# Fitting a minibinder to a Methylomonas koyamae endonuclease domain-containing protein

The target sequence: MNKYTMQIKSFQIKPLREQLLKEQDGKCALCGFDCEVPCLDHSHFTGRIRGVICRNCNVALGRYENGCVRSGRKDRILDIAKNLSDYLLNERSEIHPVHGKKKRRKARVKNQKSPK

The starting minibinder, 72 residues long: SSLEARIRSLPIPEQIERLEAVIVALTAQLFDLMARMASGDGGDPDEDDRELRRLARVHQRYRRMLDRAEAQ

Folding the sequences together gives this model.
Amino acid sequence: MNKYTMQIKSFQIKPLREQLLKEQDGKCALCGFDCEVPCLDHSHFTGRIRGVICRNCNVALGRYENGCVRSGRKDRILDIAKNLSDYLLNERSEIHPVHGKKKRRKARVKNQKSPK
Amino acid sequence: SSLEARIRSLPIPEQIERLEAVIVALTAQLFDLMARMASGDGGDPDEDDRELRRLARVHQRYRRMLDRAEAQ
Repeated sequence: MNKYTMQIKSFQIKPLREQLLKEQDGKCALCGFDCEVPCLDHSHFTGRIRGVICRNCNVALGRYENGCVRSGRKDRILDIAKNLSDYLLNERSEIHPVHGKKKRRKARVKNQKSPK
Repeated sequence: SSLEARIRSLPIPEQIERLEAVIVALTAQLFDLMARMASGDGGDPDEDDRELRRLARVHQRYRRMLDRAEAQ
């Protein structure tokens, strides 16, 4: 099925970005706020355009998706995404022994969650 | 929100595609926020925790929308 699959040329990027942003009332298609520094976003799996999103959403999205690819978890991008909020909102009562030590180390690996 | 309304106006297959994209991006934002909190750059720990939970609840709302769309 290919009716929505059309690879655009480089000169079409700017007009499509402007068109989509107008259709989105100037809002980021992802966060819904006014779209500062609009970016034409696409799926790295299918190549399809998803919409226009603001720079911050674009950077965060790329970091997450590329992180999954680099760690061999490309096929889990959606599964991780679907489960994340329930995981984050469901905490046990135990507190990890390193939590609350004098000043947390700033050099720890990024994205380390509070102990569970 | 206006994003939720725009998504609901689409045919179901397109709703699913958009919701999956939104959920992935909210996941990316949650990981980005958690990374800032872990580095100590987030400032007030109580405010950071409130923002994390707020964003997670937004994520849950879109996750439930996806569930409903997939059930159709």

The site on this endonuclease domain-containing protein is mostly helical. Binder helix 2 lies across a largely hydrophobic surface that includes target L61, Y64, L78, A81 and L84, and reaches a loop at target L30. Binder helix 3 runs beside target K82, S85 and L89.

Nothing here is measured: both the structures and the effects on binding come from computational prediction. Each candidate makes one or two changes to the template, meaning the best binder so far, and is compared with it.

## Helix 2 and its support from helix 3

Against the target, the S39Q candidate is predicted to perform on par with the template. Neither serine nor glutamine keeps a lasting contact from this helix 2 position, so there is little to gain or lose. The starting design remains the template.

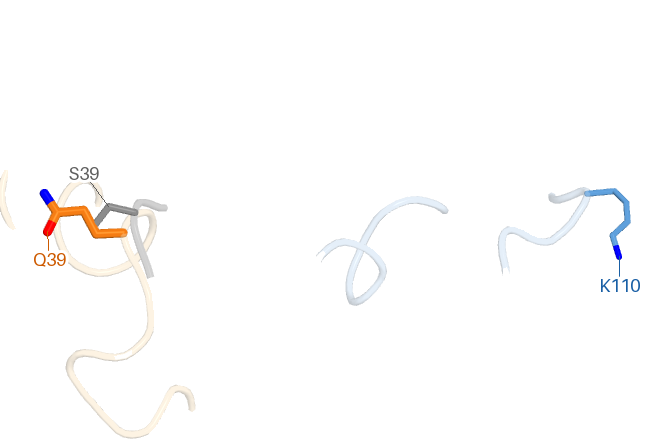
S39Q and target K110, with the old side chain gray, the new one orange and the target blue, as in all close-ups. Dashes in these pictures mark polar contacts in a single prediction; some don't hold up in repeat predictions, and the text doesn't count them.

With Q29L and A56I, the model gives a tighter binder than the template. Binder Q29 only grazes target C31, C57 and A60, whereas leucine settles against target L30 and C57. On helix 3, isoleucine keeps alanine's contact with target L89 and trades target S85 for L88.

Elsewhere, binder E17 gains a salt bridge to target R48, binder R53 loses one to target E91, and binder L30 leaves target L88. Better hydrophobic packing plausibly explains the net gain, though neither change is isolated. Both enter the template.

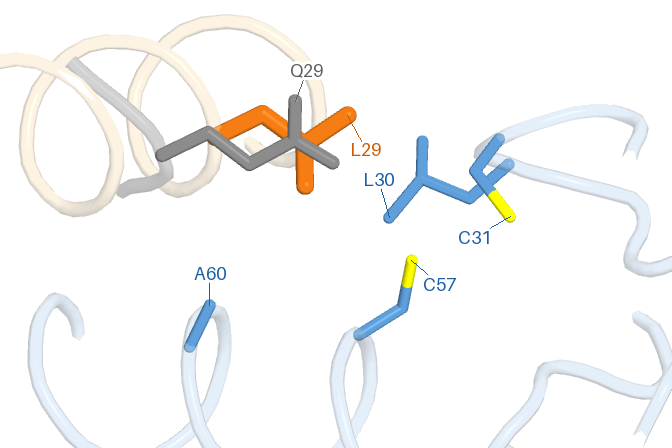
Q29L beside target L30, C31, C57 and A60.

Introduced together, E20V and T27V are a large predicted setback for binding. In the template, binder E20 rests on target L78, while binder T27 sits among target Y64, A81 and L84 and hydrogen-bonds to the A81 backbone. Valine has threonine's shape but no hydroxyl, so it cannot make that side-chain bond. This may matter, but the candidate cannot be placed reliably on the target, leaving the cause open.

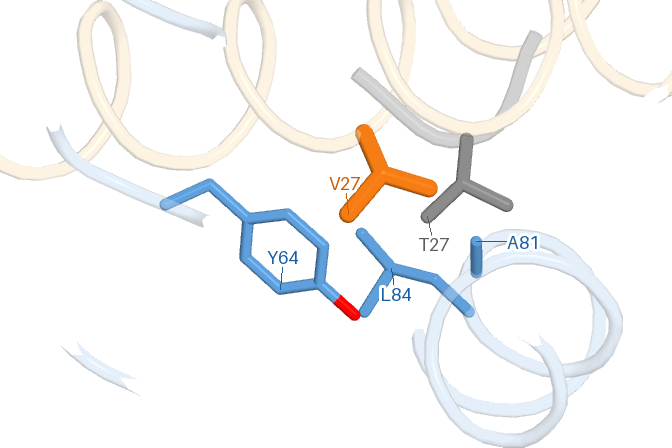
T27V among target Y64, A81 and L84.

Carrying V22M and L26Y, the binder is improved in predicted binding. Neither original residue engages the target steadily. Now methionine brushes target L30, and tyrosine both lies against that leucine and hydrogen-bonds to its backbone. A ring tipped with a hydroxyl seems well suited to a loop offering both nonpolar surface and an accessible backbone. The pair is carried forward, with the credit undivided.

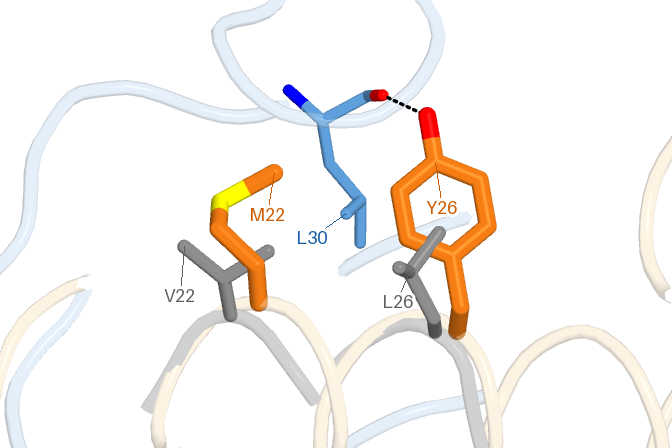
L26Y and V22M around target L30.

For E14Q with F31E, computed binding is lower. Binder position 14 loses only a faint touch on target M1. Binder F31 fits against target Y64, I80 and L84, and glutamate retains just Y64. Putting a charge in this hydrophobic patch is the likelier cause, although this pair alone cannot establish it.

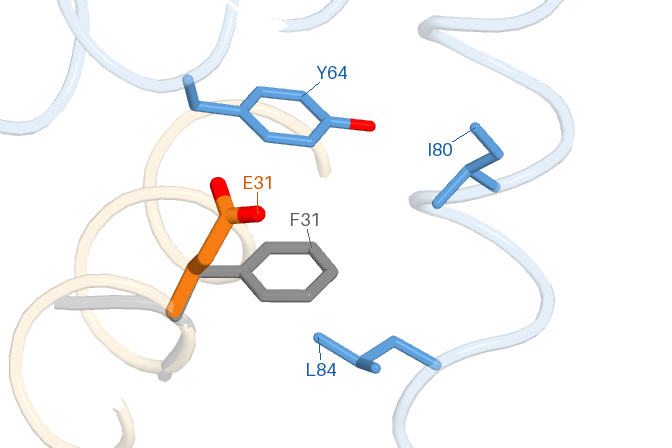
F31E facing target Y64, I80 and L84.

The candidate with Y26W and D32L performs far worse than the template in the prediction. Tryptophan still covers target L30 but loses the backbone hydrogen bond. Leucine still meets target A60 but cannot replace aspartate's salt bridge to target R63. A new contact between binder V24 and target E65 apparently does not make up for these polar losses.

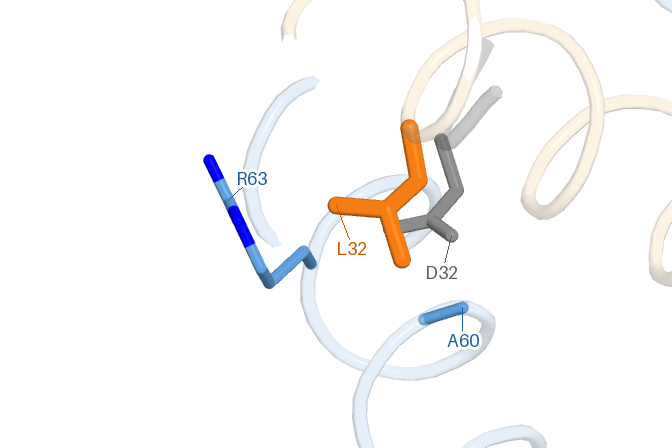
D32L next to target A60 and R63.

## The edges of the site and the target's Y64 helix

With I12V, the binder is expected to hold the target about as tightly as the template does. Neither side chain has a persistent target contact, which fits the indifference to losing one carbon. The template keeps I12.

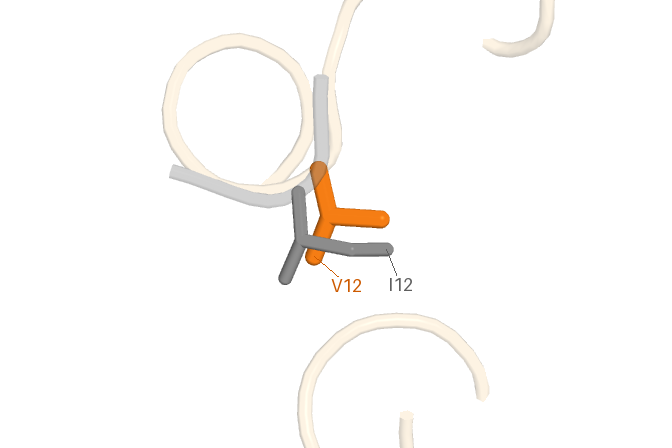
I12V, with no target residue near enough to draw.

Introduced into helix 3, E70Q is a neutral change for predicted binding. The salt bridge to target K82 dwindles to a glancing contact, suggesting that this charge pair contributes little. Salt bridges often add less than one expects, because water competes for both partners. The change is not kept.

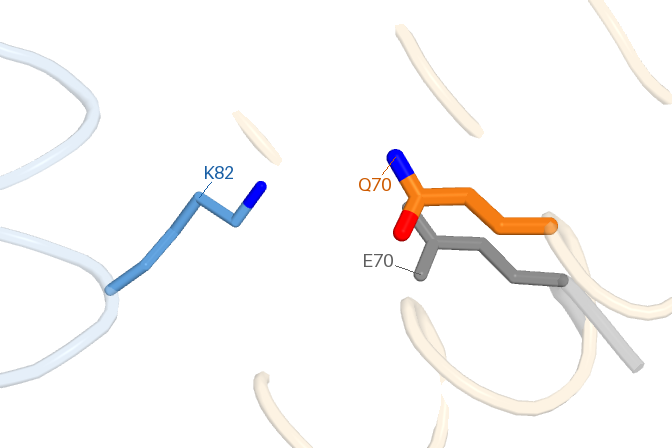
E70Q beside target K82.

Carrying A28L and R63E, the binder is severely impaired in modelled binding. Binder A28 tucks against target L61 and Y64, where leucine may not fit. Binder R63 leans on target K82 and hydrogen-bonds to its backbone, and glutamate is shorter and lacks arginine's donor groups. With no dependable bound structure, either change could be responsible.

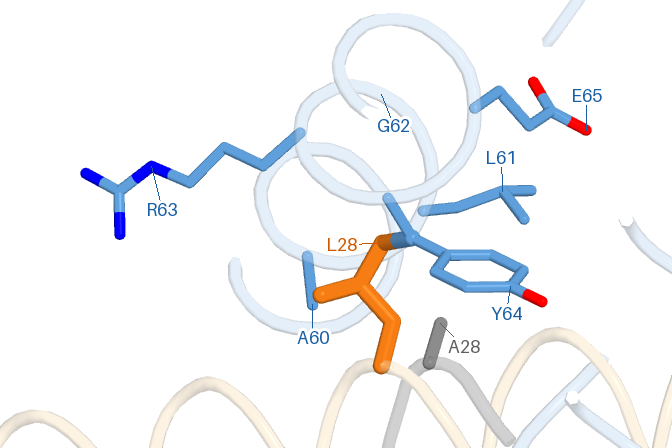
A28L against the target stretch from A60 to E65.

For E14Q alone, predicted binding is steady, and the template stays as it is. The faint contact with target M1 disappears, and binder V24 picks up target E65. Since this change costs little by itself, the earlier loss with E14Q and F31E points to F31E.

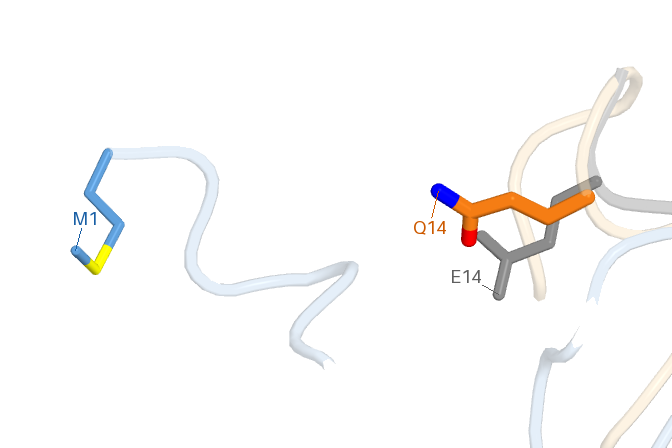
E14Q near target M1.

Against the target, the D32W candidate is predicted to perform worse than the template. As with leucine here, contact with target A60 survives and the salt bridge to target R63 goes. This single change suggests that the aspartate's charge is useful, though tryptophan's bulk could also contribute.

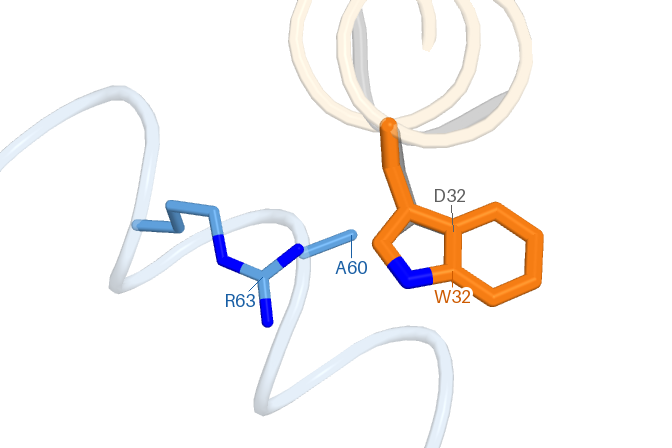
D32W alongside target A60 and R63.

## The central hydrophobic surface and its flanks

Combining L29M and I56R gives a looser predicted binder than the template. Methionine keeps target L30 but loses C57, and arginine keeps target L88 but loses L89. The binder also shifts on the site, bringing its Q60 against target S85. Thinner hydrophobic packing is a reasonable explanation, but the two changes cannot be separated.

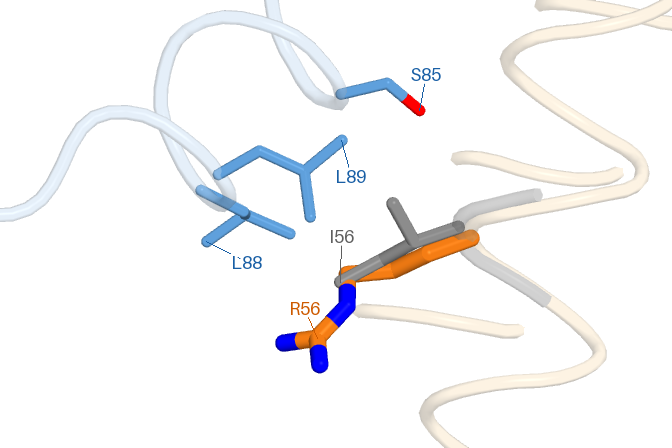
I56R by target S85, L88 and L89.

Introduced into helix 2, E20D and I23K are a major setback for computed binding. Binder E20 and I23 lie on target L78 and A81, respectively. Aspartate shortens the reach toward the leucine, and lysine brings a charge to a nonpolar contact. Either could be costly, but the model finds no trustworthy arrangement in which to check.

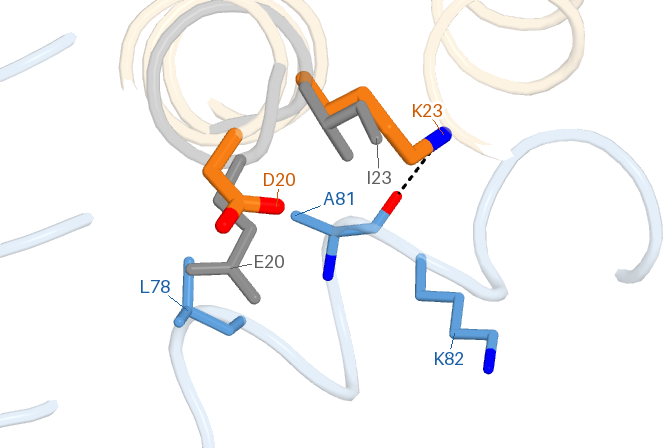
I23K and E20D opposite target L78, A81 and K82.

With E14M and A28I, the binder is greatly impaired in predicted binding, and its position on the target becomes uncertain. Binder E14 only skims target M1 and tolerates glutamine. Suspicion therefore falls on the branched isoleucine, which may crowd target L61 and Y64 where alanine fits, although E14M is not tested alone.

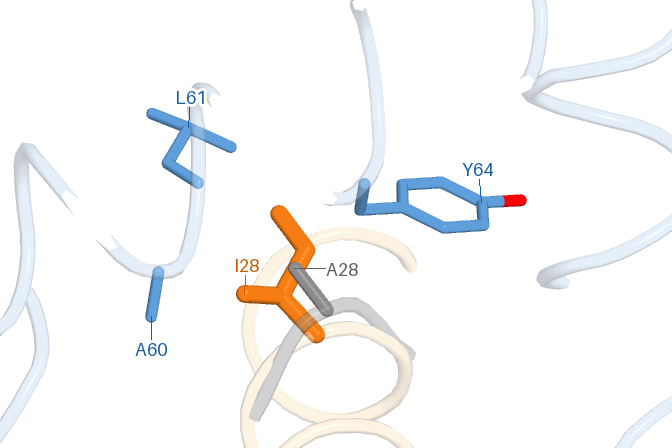
A28I amid target A60, L61 and Y64.

For A28F with H59Y, modelled binding is much lower. Phenylalanine puts a whole ring where alanine meets target L61 and Y64. Binder H59 hydrogen-bonds to target S85 and the backbone of target A81, a geometry the longer tyrosine is unlikely to reproduce. No reliable complex emerges to distinguish these explanations.

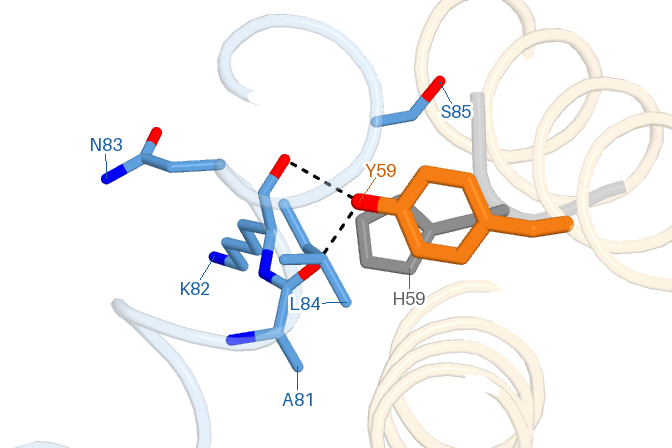
H59Y along target residues A81 to S85.

The candidate with V24T and A28M is computed to perform far worse than the template. Binder V24 nestles among target Y64, I77, L78 and A81, an unpromising place for threonine's hydroxyl, and methionine again enlarges binder position 28. The new contacts are too uncertain to read. Every enlargement of binder A28 accompanies a large loss, suggesting a tight space, but each comes with a second change.

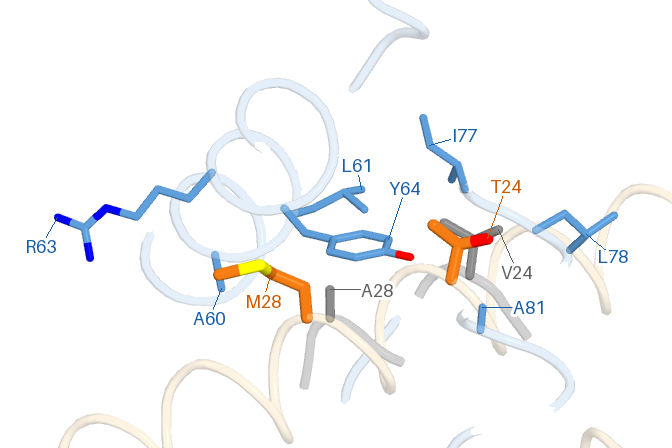
V24T and A28M with target residues including L61, Y64, I77, L78 and A81.

On its own, V24F yields a much looser binder in the prediction. The ring keeps target Y64 and I77 but exchanges target L78 and A81 for L61 and E65, while binder E20 gains contact with target K82. Being hydrophobic is evidently not enough: this pocket appears to be sized for something like valine.

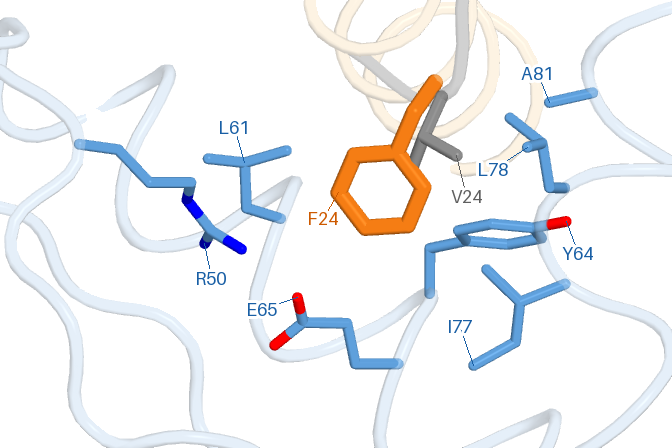
V24F among target residues including L61, Y64, E65, I77, L78 and A81.

Introduced into the template, A25G is a large predicted improvement for binding and is kept. Alanine presses on target L30, whereas glycine only brushes target L30 and L61. Meanwhile binder M22 now sits firmly on target L30, and binder A28 gains target A60. Glycine usually costs a helix some stability, but here removing a methyl group may let its neighbours seat more closely.

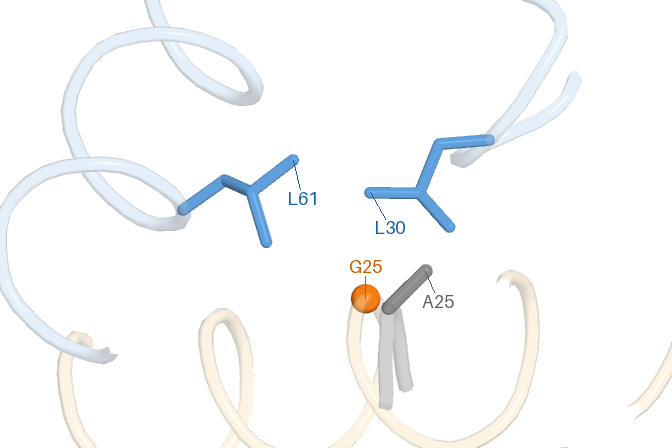
A25G next to target L30 and L61.

## The interface as a whole

The best design carries V22M, A25G, L26Y, Q29L and A56I. It is predicted to bind far better than the starting design, and its interface is modelled with confidence.

Its sequence: SSLEARIRSLPIPEQIERLEAMIVGYTALLFDLMARMASGDGGDPDEDDRELRRLIRVHQRYRRMLDRAEAQ

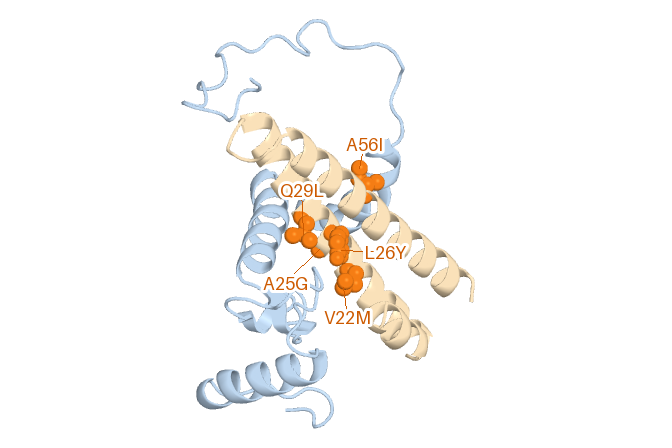
The final complex, with the target pale blue, the binder pale orange and side chains that differ from the start as orange spheres.

The predictions favor a helix 2 with compact side chains where it meets the target most closely: valine at binder position 24, glycine at 25 and probably alanine at 28. Around these they favor hydrophobic coverage, with binder F31 on target Y64, I80 and L84. On the evidence of paired changes, they also favor binder M22 and L29 on target L30, binder I23 on target A81, and binder I56 on target L88 and L89.

The favored polar residues have specific partners. Binder D32 pairs with target R63, while binder Y26, T27, H59 and R63 hydrogen-bond to the target backbone, though none of those four is tested alone. Binder positions 12, 14, 39 and 70 each tolerate a mild change.

The predictions argue against a large ring at binder position 24, an acid at 31 and a bulky hydrophobic residue at 32. Less directly, they warn against enlarging position 28 or giving up the hydrogen bonds to the target backbone.